Side-chain substitutions in a nanobody against glutamate 5-kinase

The target was glutamate 5-kinase from Acinetobacter, possibly a single domain of it: MKNKIQSKVGKAFDKKLGDAVDTFTCSKEIQSGNFDFATQTYPVITVEAYTGRGVLFGSYLKDMVKPTDYQVTDCKAIVLQNEVTQVPQIGDVWTTSKGRFKLVNIGVDSVSATYTAQLRKVSA

The starting nanobody, numbered sequentially rather than by an antibody scheme, was: QVQLQESGGGSVQPGGSLTLSCAASGYFFIFVGVGWFRQAPGKENEGVAAISFSMTNQTYADSVKGRFTISRDNAKDTVYLRMNSLKPEDTAIYYCASDFTEIGGKKDLDYWGQGTQVTVSS

All structures were modelled, so every effect on binding is a prediction, not a measurement.

Trial 1 made Ile51→Tyr in CDR2, where the isoleucine grazed target Tyr42. Computed binding fell sharply. The variant had no reliable placement on the target, perhaps because the ring was too bulky for this site.

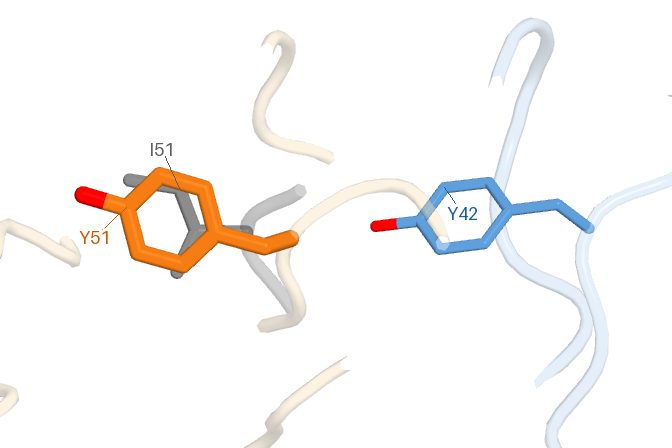
Ile51→Tyr overlaid on the parent's pose near target Tyr42, with the old side chain gray, the new one orange and target residues blue. Here and below, any dashes link polar atoms that lie close in one sampled model; the text follows the consensus of the predictions, so the two can differ.

Trial 2 made Ile30→Val in CDR1, shortening a side chain that rested against target Val93. The modelled interaction got stronger, and Val30 entered the parent sequence. Valine only brushed Val93, so the contacts do not explain the gain.

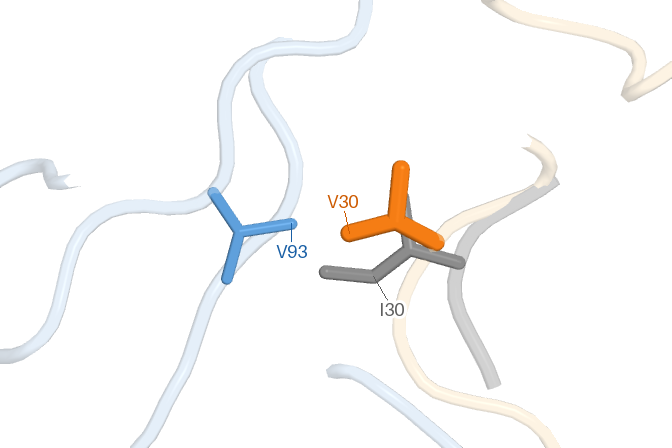
Ile30→Val beside target Val93.

Trial 3 combined Ser52→Gly + Ser54→Arg + Ile103→Tyr. In CDR2, Ser52 touched target Gln31 and hydrogen-bonded through its backbone to target Tyr42, while Ser54 grazed target Gln89. In CDR3, Ile103 lay against target Ser27, Lys28 and Glu29. The result was a predicted loss. Arg54 gained a salt bridge to target Glu48 and Tyr103 bonded to the backbone of target Val93, but lost packing at positions 52 and 103 may have outweighed such additions.

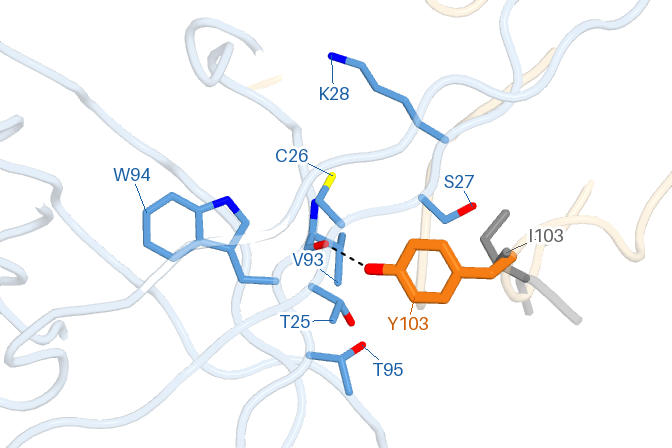
Ile103→Tyr with target Ser27, Lys28 and Val93.

Trial 4 tested Gly33→Gln at a CDR1 position in slight contact with target Gln31. Computed binding went down. The glutamine reached target Tyr42, but accommodating a side chain here may have strained the loop.

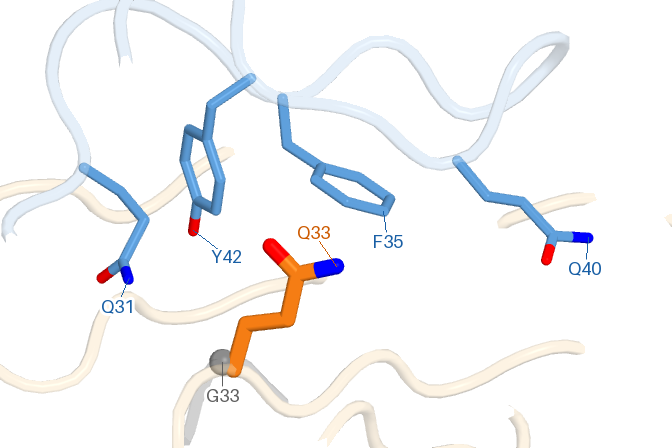
Gly33→Gln among target Gln31, Phe35, Gln40 and Tyr42.

Trial 5 introduced Asn57→Leu + Thr59→Val + Ile103→Thr. In CDR2, Asn57 and Thr59 hydrogen-bonded to the target backbone at Gly33 and Phe35 respectively, and Thr59 also leaned on target Phe35 and Phe37. Ile103 covered target Ser27 to Glu29. The modelled interaction became much weaker, with no convincing pose. Leucine and valine cannot form side-chain hydrogen bonds, a plausible cause, though no substitution was isolated.

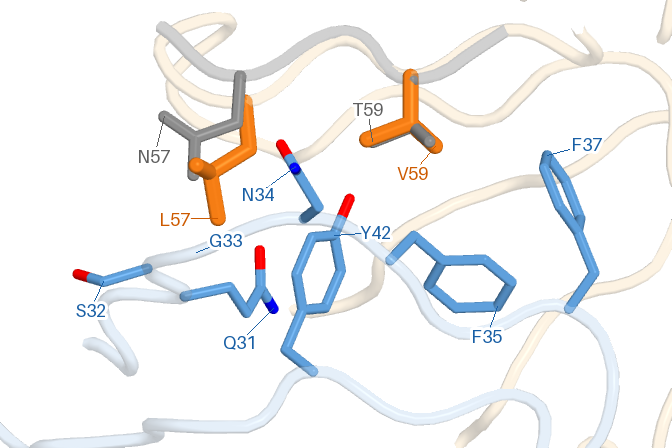
Asn57→Leu + Thr59→Val overlaid on the parent's pose near target Gly33, Phe35 and Phe37.

Trial 6 changed that threonine beside target Phe35 and Phe37 on its own, with Thr59→Asn. The predicted loss was large, and the nanobody could not be placed with confidence. Polarity alone apparently could not replace threonine's fit in this parent.

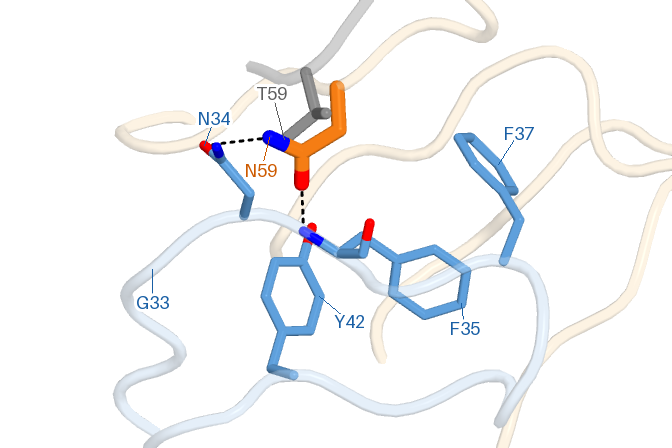
Thr59→Asn near target Asn34, Phe35 and Phe37.

Trial 7 made Tyr27→Arg + Phe53→Leu + Asp110→Asn, one in each CDR. Tyr27 grazed target Ala124, Phe53 touched target Gly91 and bonded through its backbone to target Gln31, and Asp110 had no lasting partner. Computed binding was essentially unchanged, and the parent sequence stayed. In a shifted pose, Arg27 made no stable contact, Leu53 kept only the backbone bond, and Asn110 hydrogen-bonded to target Gln40. Gains and losses may have cancelled.

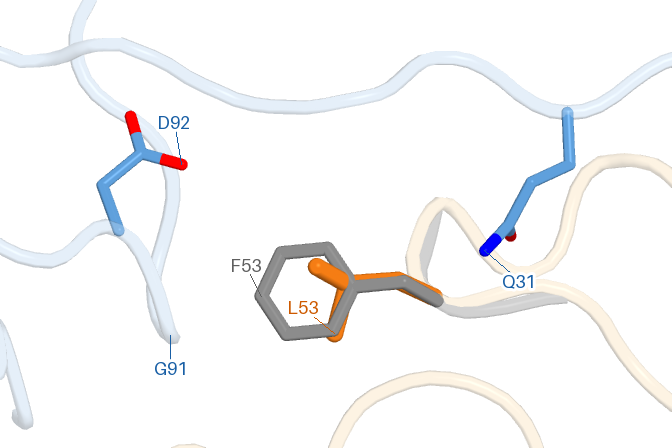
Phe53→Leu with target Gln31, Gly91 and Asp92.

Trial 8 joined Phe29→Tyr + Ser52→Arg + Ile103→Tyr. Phe29 in CDR1 lay against target Arg100, Ser52 engaged target Gln31 and Tyr42, and Ile103 covered target Ser27 to Glu29. The set was expected to reduce affinity greatly. No dependable pose emerged, possibly because arginine overfilled the serine's space, although the other substitutions could have contributed.

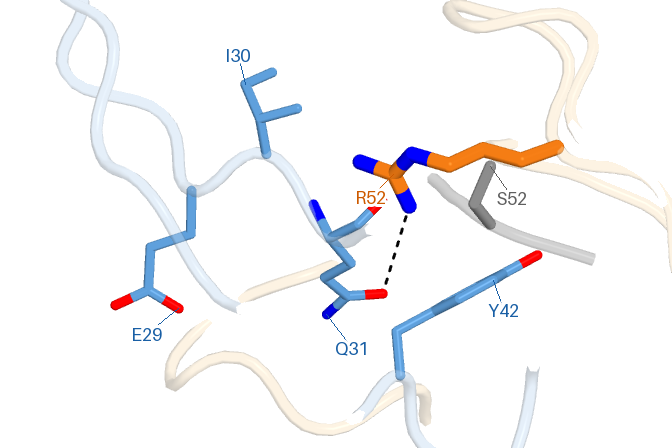
Ser52→Arg near target Glu29, Ile30, Gln31 and Tyr42.

Trial 9 made Tyr27→Trp, enlarging the CDR1 ring that skimmed target Ala124. Computed binding dropped steeply. Tryptophan only brushed target Ser123 and Ala124, while binder Phe29 and Glu102 lost their packing and salt bridge with target Arg100, suggesting an indirect disturbance.

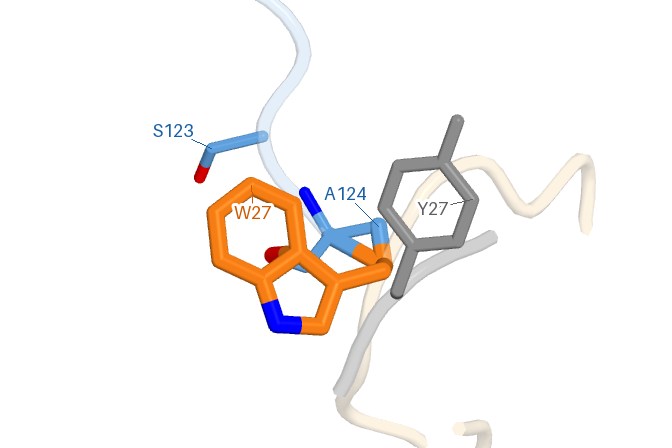
Tyr27→Trp beside target Ser123 and Ala124.

Trial 10 tried Ile51→Met at the CDR2 position lightly touching target Tyr42. A large predicted loss followed, with no credible pose. Isoleucine's branched shape may support the loop in a way that flexible methionine cannot.

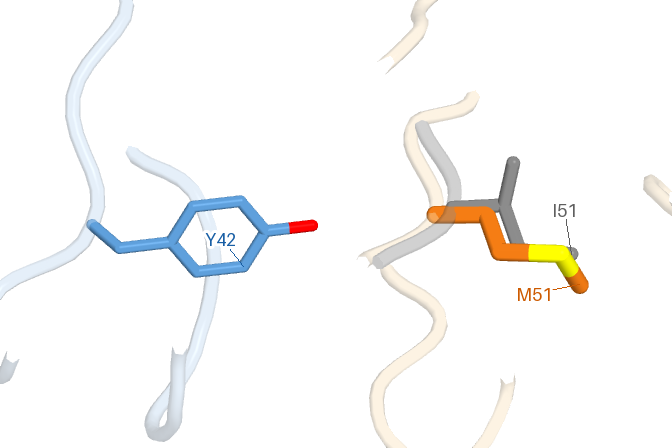
Ile51→Met beside target Tyr42.

Trial 11 combined Phe31→Lys + Ser54→Tyr + Thr59→Asn. Phe31 in CDR1 had no persistent contact, Ser54 grazed target Gln89, and Thr59 engaged target Phe35 and Phe37. Computed binding went up, and all three joined the parent sequence.

The pose shifted. Lys31 bonded to the backbone of target Ser27, lay against target Glu29 and used its own backbone to bond to target Gln31. Tyr54 spread across target Lys28, Ile30 and Gln89 and hydrogen-bonded to target Asp92. Asn59 touched target Asn34 and Phe35, keeping the bond to the latter's backbone. Binder Ser98 and Asp99 also gained contacts, while those with target Arg100 disappeared. Since Thr59→Asn alone had been unfavorable, its effect probably depended on, or was outweighed by, its companions.

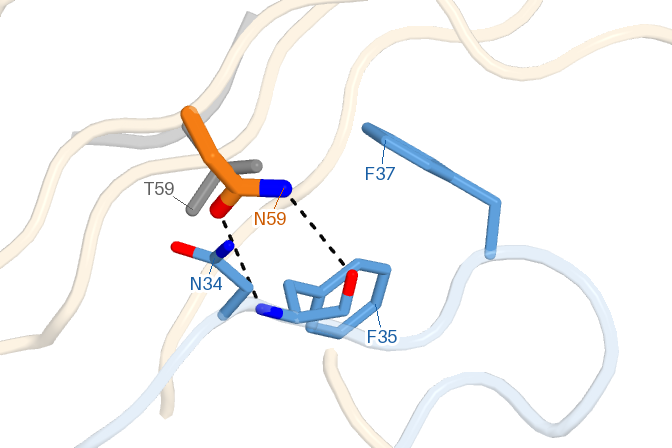
Thr59→Asn with target Asn34, Phe35 and Phe37.

Trial 12 made Thr56→Leu in CDR2, where threonine hydrogen-bonded to the backbone of target Gln31. The modelled interaction weakened greatly. Leucine found no stable partner, and binder Phe53 also lost its bond to Gln31, so the hydroxyl probably helped hold the loop against this strand.

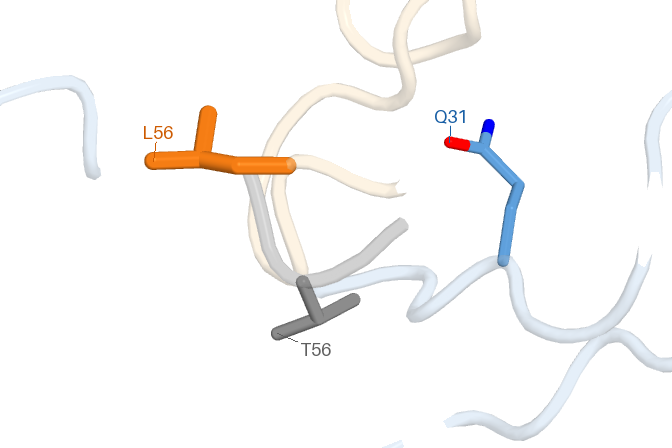
Thr56→Leu beside target Gln31.

Trial 13 tested Ile51→Lys, at a residue whose backbone now bonded to target Tyr42. The substitution was expected to reduce affinity. That bond survived, but despite new contacts elsewhere, binder Lys31 lost its bonds to target Ser27 and Gln31, suggesting that the loops had resettled less favorably.

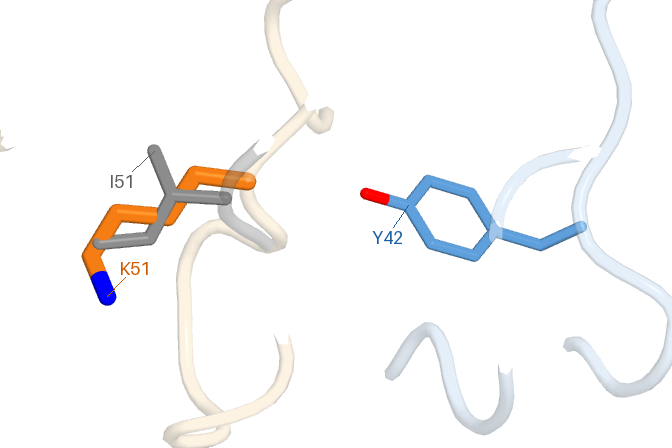
Ile51→Lys beside target Tyr42.

Trial 14 made Ser52→Arg alone, where serine nestled against target Tyr42 and bonded to it through the backbone. Computed binding fell a long way. No trustworthy pose remained, consistent with too little room for a long, charged side chain.

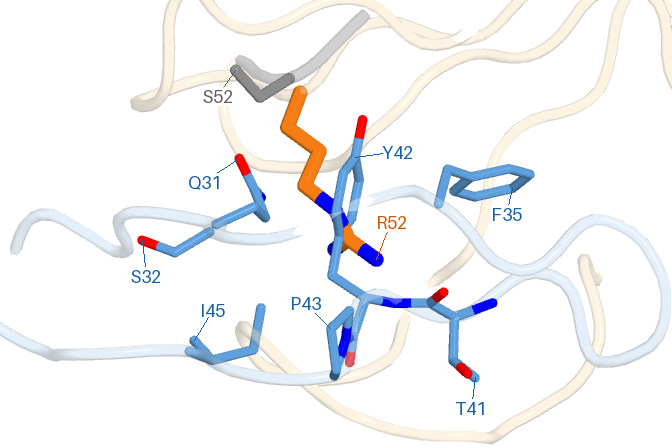
Ser52→Arg overlaid on the parent's pose near target Gln31, Phe35 and Tyr42.

Trial 15 introduced Phe53→Leu + Asp99→Leu + Ile103→Arg. Phe53 engaged target Gln31 and Gly91, Asp99 in CDR3 rested on target Phe35 and Tyr42, and Ile103 now just skimmed target Glu29 and Val47. The predicted loss was large. Arg103 formed a salt bridge with Glu29, but Leu53 lost Gly91, Leu99 lost Tyr42, and binder Lys31 and Ser98 lost hydrogen bonds. The charge pair apparently could not compensate.

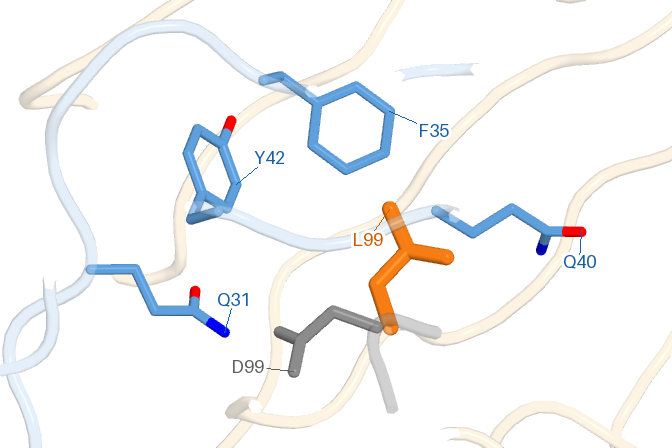
Asp99→Leu among target Gln31, Phe35, Gln40 and Tyr42.

Trial 16 made Phe53→Tyr, at the CDR2 residue that lay on target Gly91 and bonded through its backbone to target Gln31. This was expected to enhance affinity, and Tyr53 was carried into the parent sequence. Tyrosine kept both contacts and added a hydrogen bond to the backbone of Gly91, the likely source of the gain.

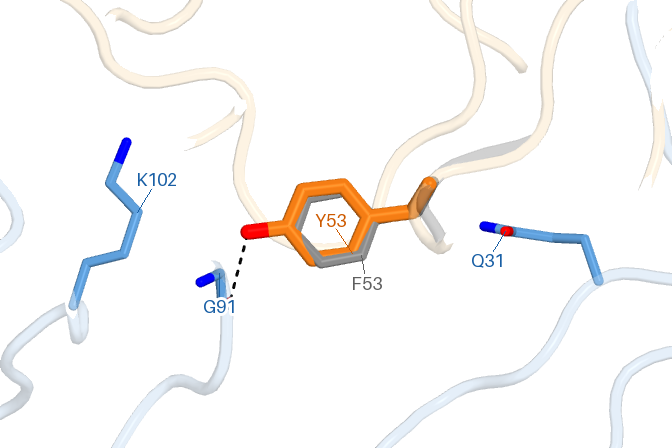
Phe53→Tyr with target Gln31, Gly91 and Lys102.

Trial 17 made Ile51→Val, trimming the residue whose backbone bonded to target Tyr42. The modelled interaction got weaker. Valine merely grazed Tyr42, and although binder Asn57 and Asn59 gained contacts, Ser98 and Phe100 in CDR3 lost their bonds to target Gln40. Isoleucine's size, as well as its branching, may help position the loops.

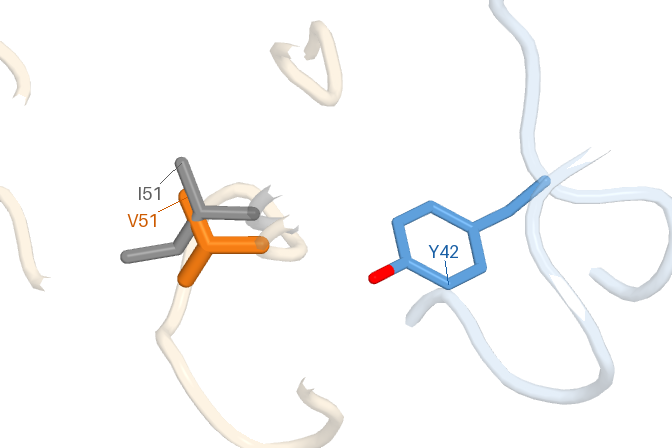
Ile51→Val beside target Tyr42.

Trial 18 tested Tyr54→Gly in CDR2, where the tyrosine covered target Lys28, Ile30 and Gln89 and bonded to target Asp92. Computed binding went down sharply, leaving no reliable pose. Glycine probably gave up those contacts and loosened the loop too.

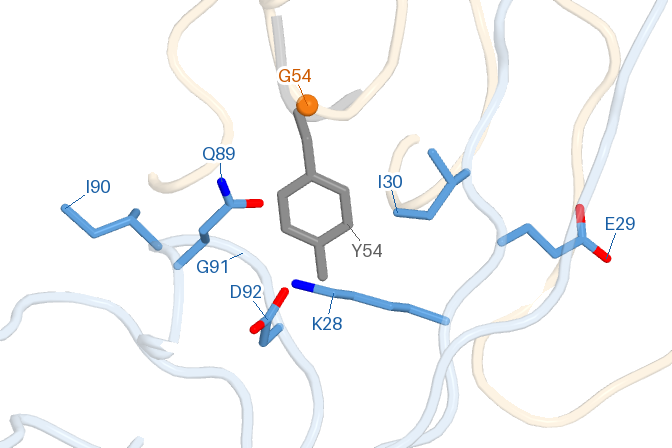
Tyr54→Gly with target Lys28, Ile30, Gln89 and Asp92.

The best design carried Ile30→Val + Phe31→Lys + Phe53→Tyr + Ser54→Tyr + Thr59→Asn, with a confidently modelled interface and a large predicted gain over the start. Its sequence was: QVQLQESGGGSVQPGGSLTLSCAASGYFFVKVGVGWFRQAPGKENEGVAAISYYMTNQNYADSVKGRFTISRDNAKDTVYLRMNSLKPEDTAIYYCASDFTEIGGKKDLDYWGQGTQVTVSS

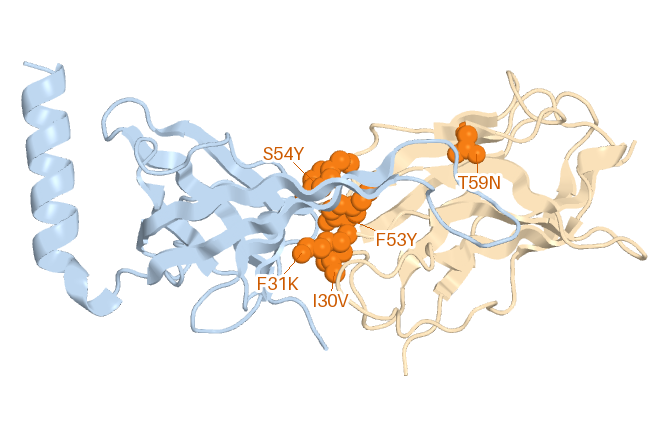
The final complex, with the target pale blue, the binder pale orange and side chains that differ from the start as orange spheres.

The predictions favor a binder whose CDR2 combines packing with hydrogen bonds, many to the target's backbone. That means tyrosine at 53 for target Gly91, tyrosine at 54 for the target patch of Lys28, Ile30, Gln89 and Asp92, and a small hydrogen-bonding threonine at 56 for target Gln31. Beside target Tyr42, they favor a compact serine at 52 and isoleucine at 51, which outperformed every replacement tried. Polar residues appear to suit binder positions 57 and 59, though Asn59 was favorable only in combination. In CDR1, Val30 was preferred, and Lys31 was supported as part of a set. The final model also drew on CDR3 residues 98 to 100 around target Phe35, Gln40 and Tyr42, and on untested framework contacts, including a salt bridge from binder Asp77 to target Lys102.

The predictions argue against extra bulk such as Trp27, Gln33 or Arg52 in the binder, against stripping the ring from 54, and against swapping CDR2's hydrogen-bonding side chains for hydrophobic ones. New salt bridges brought no net predicted gain in variants that also gave up existing contacts.